# Shaping a nanobody against a Vibrio DUF4019 protein

The starting design is a 124-residue nanobody set against a DUF4019 domain-containing protein from Vibrio. Every structure and outcome described here is a computational prediction, and none comes from an experiment.

Target sequence: MLRILTLLLSCWAASVAASSNRVEQVADAWLTIVDSGEYAVSWRKSDEFFQSQISEEEWLAAVEKARNPLGEKVSRELVDKQVHADLPSAPSGDYLFITYRTDFETKLATKETLILRDNRGHWGVVGYFVE

Starting nanobody: QVKLEESGGGLVQAGGSLRLSCAASERFLPLGYRAWFRQAPGAEREFVAVISWVTGSTYYADSVKGRFTISRDNAKVTVYLQMNNLKREDTAVYFCAVILFGVVSPSEEDYDYWGQGTQVTVSS

Predicted starting complex, target first:
């Protein structure tokens, strides 16, 4: 009985640990740059497709508008991941949508969506939304 | 620059239907959100519906729920608004709007790019 439950918990924990991979490390690093207010750096560290969609100046204006009213990040929890292959009218390849539930100083339970692209083995950010 | 073109507006009798379309330029590939807003004469622009381009998740203003459907064609860079059971109070200029990055909300100030609008007139 107890050994069977331990094996199930171990398999379940290993599956959760396997979801912590290189792409999540890229996502966490990029969000840390944004959380620190280094918005120009976040643009420079993004995927080339992202940079082609929005200039650094446009990005600074957009991300300042999104993040400045929220204050400091208090906590962030990954709540969903979805893989999409070959998005319409976008560069070919795999895309990862990561959804977070994030508490900020001024707003609780905020939804963040981060989109990353696999560009020939190099994951990079191509979208960021706060709801 | 993102260019948005609305089409499908016109004159329709109450109880009728229209389908609005919003196309982006051929080189624009927004991974963000698309919305419809409308502005009746003498009123402020109001939110109608929004769709996530990738996930297809939707949200509607209460005044249009059950009558309007927002949808997308992922093969084309096009979003639609199917408007059924139209009422006189639906008479307005309808605007397509896009959020590329940043805040997603029903507030018009959070949208980055706007179309020129298409007139919808519902007659009794």

Residues are numbered sequentially along each chain, without an antibody numbering scheme. The nanobody's CDR3 runs along a target strand, with G102 making backbone hydrogen bonds to target Y128 and V130. Beside it, F101 nestles among target F50, I54, W59 and G127, while D110 forms a salt bridge with target K65. In CDR1, L31 rests on target F49, L87, I115 and V126, and Y33 lies against target F129 and hydrogen-bonds to E131. Each candidate is made from and compared with the current lead, initially this design.

1. With Y33F and G102H, the modelled interface deteriorates. The candidate has no reliable placement on the target, so its contacts are unknown. Phenylalanine lacks the hydroxyl that Y33 offered target E131, and histidine may crowd the backbone pairing at position 102, but either substitution could be responsible.

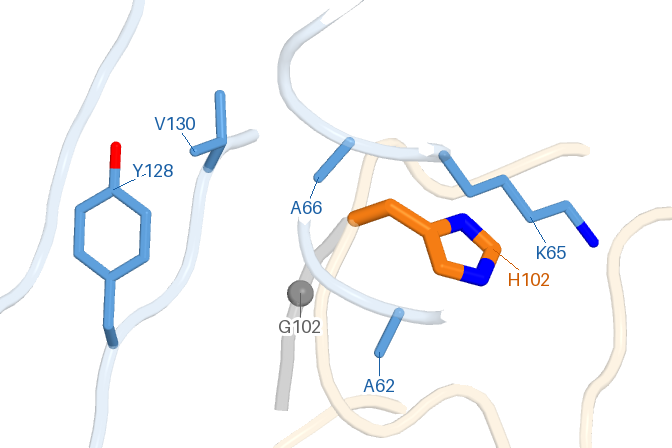
G102H near target A62, K65, A66, Y128 and V130, with the old side chain gray, the new one orange and target residues blue. These views use one predicted model apiece and draw its polar contacts as dashes; some don't hold up in repeat predictions, and the text doesn't count them.

2. G32Y and T55N make the modelled interface deteriorate. Binder G32 only grazed target F129, and T55 had no consistent partner. Tyrosine may not fit where glycine sat, although the new pose is too uncertain to show this.

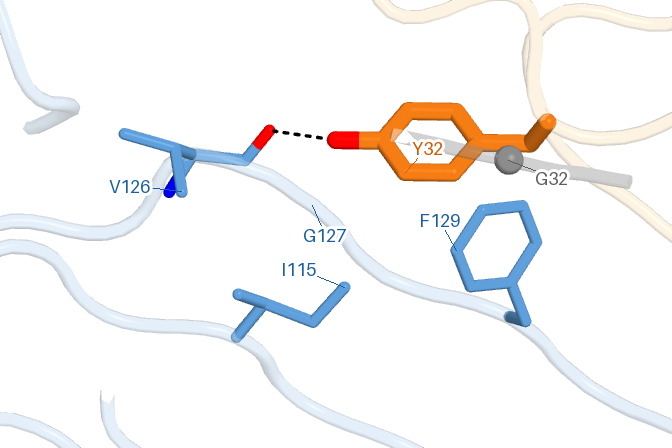
G32Y with target I115, V126, G127 and F129.

3. The next candidate carries G102P and V103R, and the modelled interface deteriorates. No dependable pose emerges. Proline has no backbone NH to donate, which could disrupt pairing with the target strand, while arginine brings a long, charged side chain to where valine rested on target A66.

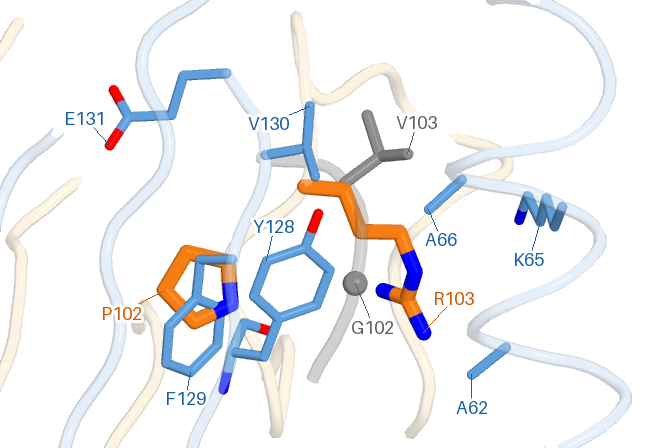
G102P and V103R, laid onto the earlier design's pose, near target A66, Y128 and V130.

4. Given L31F, T55S and S107D, the modelled interface improves greatly. F31 keeps target L87 and I115 and trades F49 and V126 for the aromatic Y95, F97 and F129, plausible company for a phenyl ring. S55 gains a hydrogen bond to target E131, while position 107 still has no steady partner. The nanobody shifts, bringing its R27 and F28 to target S89 and giving up the backbone bond between its V104 and target V130. No substitution can be credited alone, and all three enter the current lead.

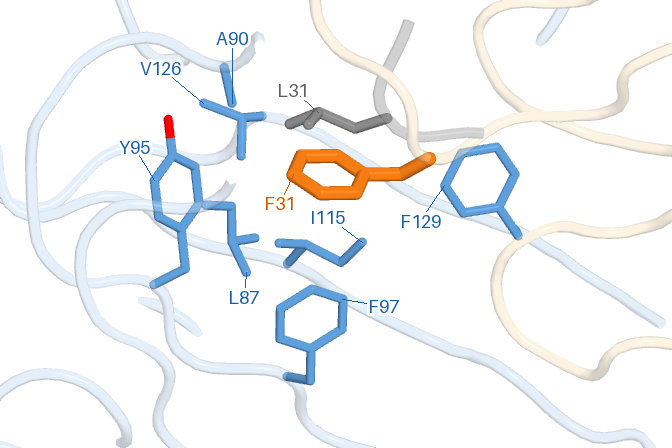
L31F among target L87, Y95, F97, I115 and F129.

5. S52W, V54F and F101Y together cause the modelled interface to deteriorate sharply. W52 meets target T113 but forfeits serine's hydrogen bond to E131, and F54 moves from target T113 and F129 to H84, L87 and F97. Y101 stays in its pocket and bonds to the backbone of target V126. The pose shifts and CDR1 loses contacts with target S89, suggesting that the added bulk displaces the nanobody.

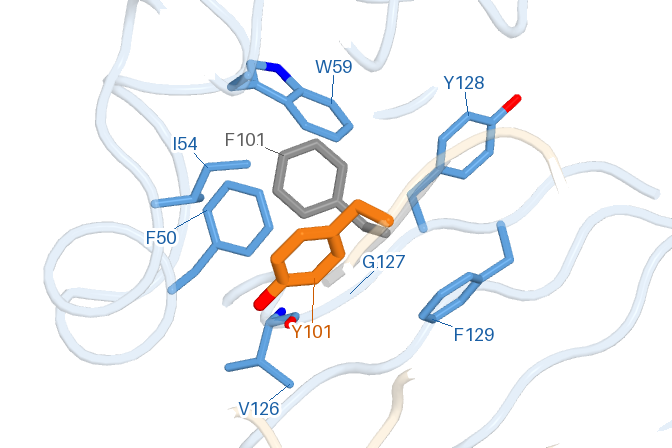
F101Y with target F50, I54, W59, V126 and G127.

6. Under G32N and S55G, the modelled interface deteriorates badly. N32 merely brushes target F129, as glycine did. G55 has no hydroxyl for target E131, and binder Y33 loses its bond to that residue too. Depriving the carboxylate of these donors is a likely cost.

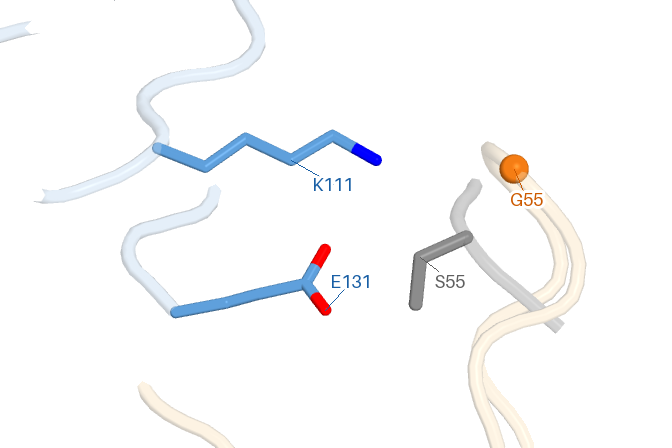
S55G beside target K111 and E131.

7. When P30A is paired with G32S, the modelled interface deteriorates markedly. A30 loses proline's faint contact with target A90, and S32 still only skims F129. Nearby, binder F28 loses its backbone bond to target S89. Proline and glycine may matter here for the shape they give CDR1, since they hardly touch the target themselves.

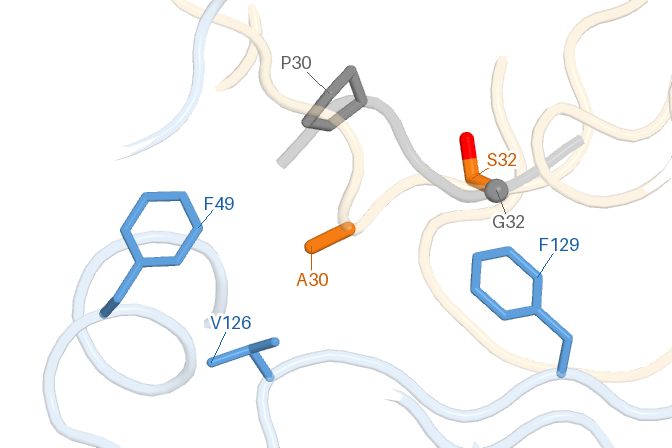
P30A and G32S near target F49, V126 and F129, with the old binder laid onto the new pose.

8. With V103T and D112N, the modelled interface improves. Threonine is shaped much like valine and stays against target A66, while adding a hydrogen bond to the backbone of V130. N112 remains peripheral, just reaching target I54 and E58, and binder F28 gains a further bond to target S89. The new hydrogen bonds are a plausible explanation, and both substitutions join the current lead.

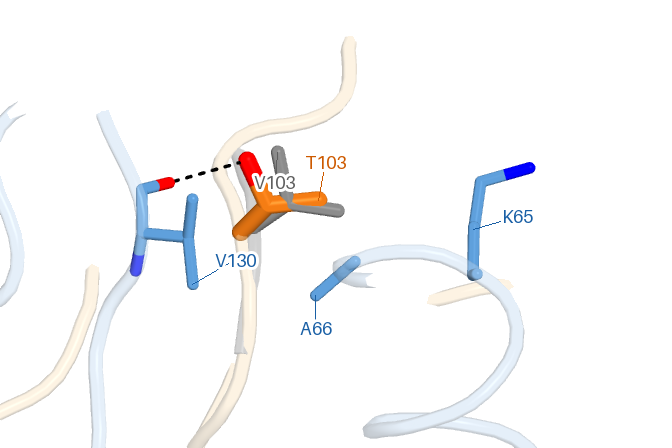
V103T with target K65, A66 and V130.

9. L29I and F31N come next, and the modelled interface deteriorates steeply. I29 gains target Y95 but lets go of F50 and Q53. N31 retains target I115 and F129 while losing L87, Y95 and F97. A small polar amide is probably a poor replacement for a ring on this hydrophobic patch.

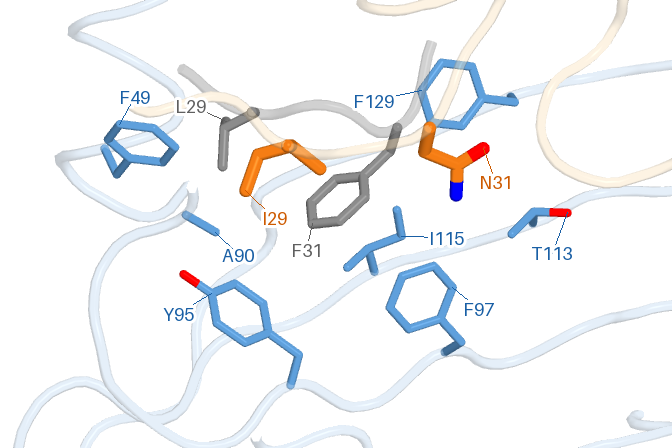
L29I and F31N among target F49, Y95, F97, I115 and F129.

10. Combining F28N, P30L and T103L makes the modelled interface deteriorate substantially. N28 loses the backbone bonds to target S89, and L103 keeps target A66 but drops the bond to V130. L30 finds new packing on target L87 and P88, apparently too little to compensate.

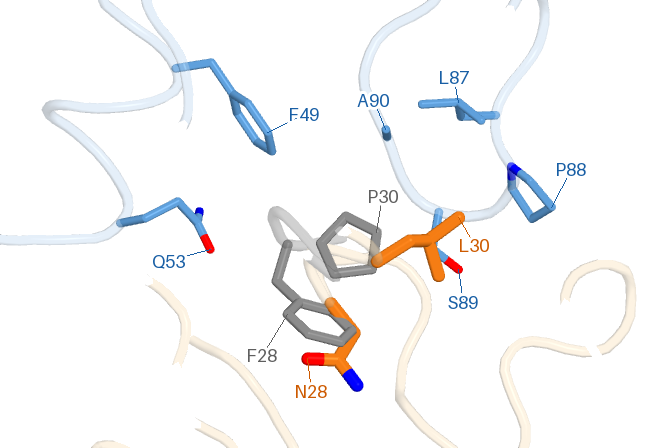
F28N and P30L near target L87, P88, S89 and A90.

11. R27Q with F101W brings a large deterioration in the modelled interface. Arginine lay along target F49, S89, A90 and P91, whereas glutamine reaches only P91. W101 keeps phenylalanine's neighbours and adds target V126. Lost CDR1 packing or an overfilled pocket could each explain the result.

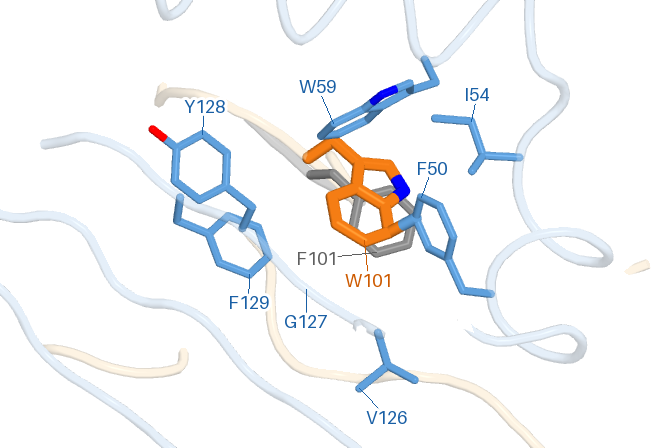
F101W among target F50, I54, W59, V126 and G127.

12. After F101V and T103A, the modelled interface holds about level. V101 still meets target F50 and W59, exchanging I54 and G127 for Y128. A103 stays on target A66 without bonding to V130. Smaller side chains seem tolerated here, at least together, and the current lead stays.

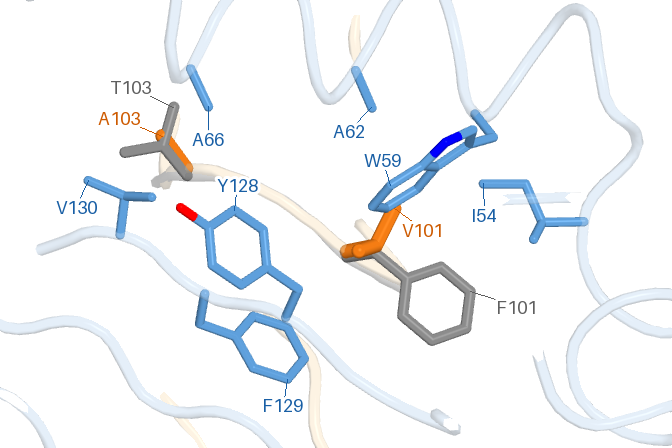
F101V and T103A with target I54, W59, A66, Y128 and V130.

13. F28S and W53G are introduced, and the modelled interface improves. S28 preserves the backbone pairing with target S89, which needs no aromatic ring, and position 53 has no steady contact before or after. In CDR3, L100 gains target I54 and F101 gains Q53 and F129, while binder L29 and F31 shed some packing. Removing bulk may let the loops settle differently. This candidate becomes the current lead.

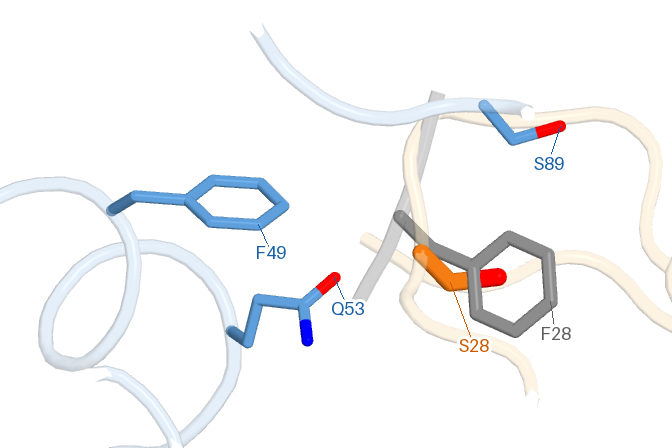
F28S beside target F49, Q53 and S89.

14. With S28F, V54I and G102L, the modelled interface deteriorates severely. All three side chains gain packing: F28 on target S89, I54 on target F97, T113 and I115, and L102 on a patch including target W59, V63 and A66. However, L102 loses the backbone bond to target V130, and binder S55 loses its bond to target E131. Leucine may wedge the paired strands apart, consistent with the earlier histidine and proline candidates.

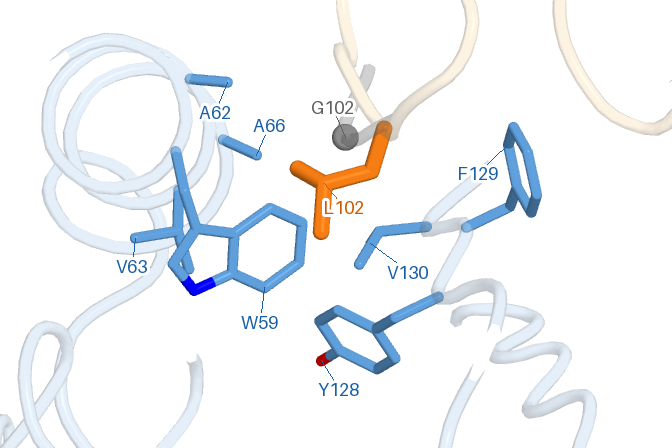
G102L among target W59, V63, A66, Y128, F129 and V130.

15. S55T and T103V leave the modelled interface essentially unchanged. T55 keeps a hydroxyl and the bond to target E131, and also leans on K111. V103 remains against target K65 and A66 without bonding to V130, again suggesting that this bond is dispensable. Neither substitution is kept.

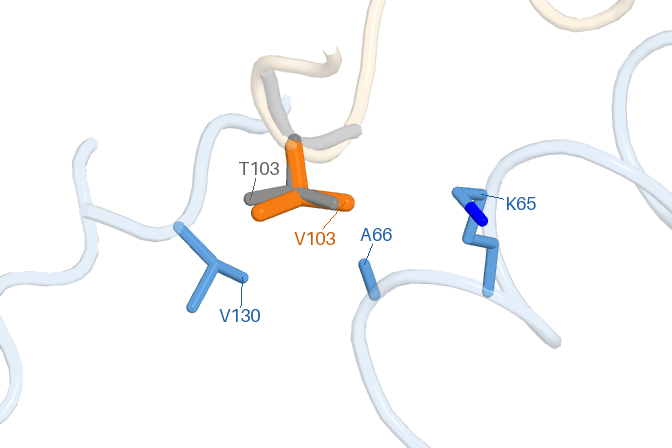
T103V with target K65, A66 and V130.

The best design is candidate 13, which carries F28S, L31F, W53G, T55S, V103T, S107D and D112N. Its modelled interface is confidently predicted and greatly improved over the start. In this model, binder D107 joins D110 in forming salt bridges with target K65.

Final nanobody: QVKLEESGGGLVQAGGSLRLSCAASERSLPFGYRAWFRQAPGAEREFVAVISGVSGSTYYADSVKGRFTISRDNAKVTVYLQMNNLKREDTAVYFCAVILFGTVSPDEEDYNYWGQGTQVTVSS

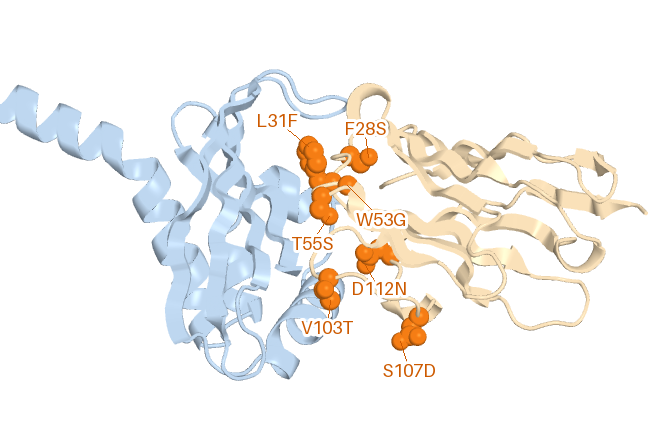
The final complex, with the target pale blue, the binder pale orange and side chains that differ from the start as orange spheres.

The predictions favor a binder whose CDR3 backbone pairs with target Y128 and V130, with glycine at position 102. Beside it, position 101 suits a hydrophobic side chain against target F50 and W59: phenylalanine serves and valine appears tolerated, while candidates with tyrosine or tryptophan fare much worse. Position 103 accepts threonine, valine or alanine, and aspartates at 107 and 110 complement target K65.

Elsewhere on the binder, the models favor phenylalanine at 31 for the patch around target L87, F97 and I115, a backbone at 28 that can pair with target S89, and hydroxyls at 33, 52 and 55 around target E131. They argue against replacing binder P30, G32 or G102, and against adding bulk at the expense of the strand pairing or the E131 bonds. Because substitutions always arrive in groups, each of these preferences remains an inference.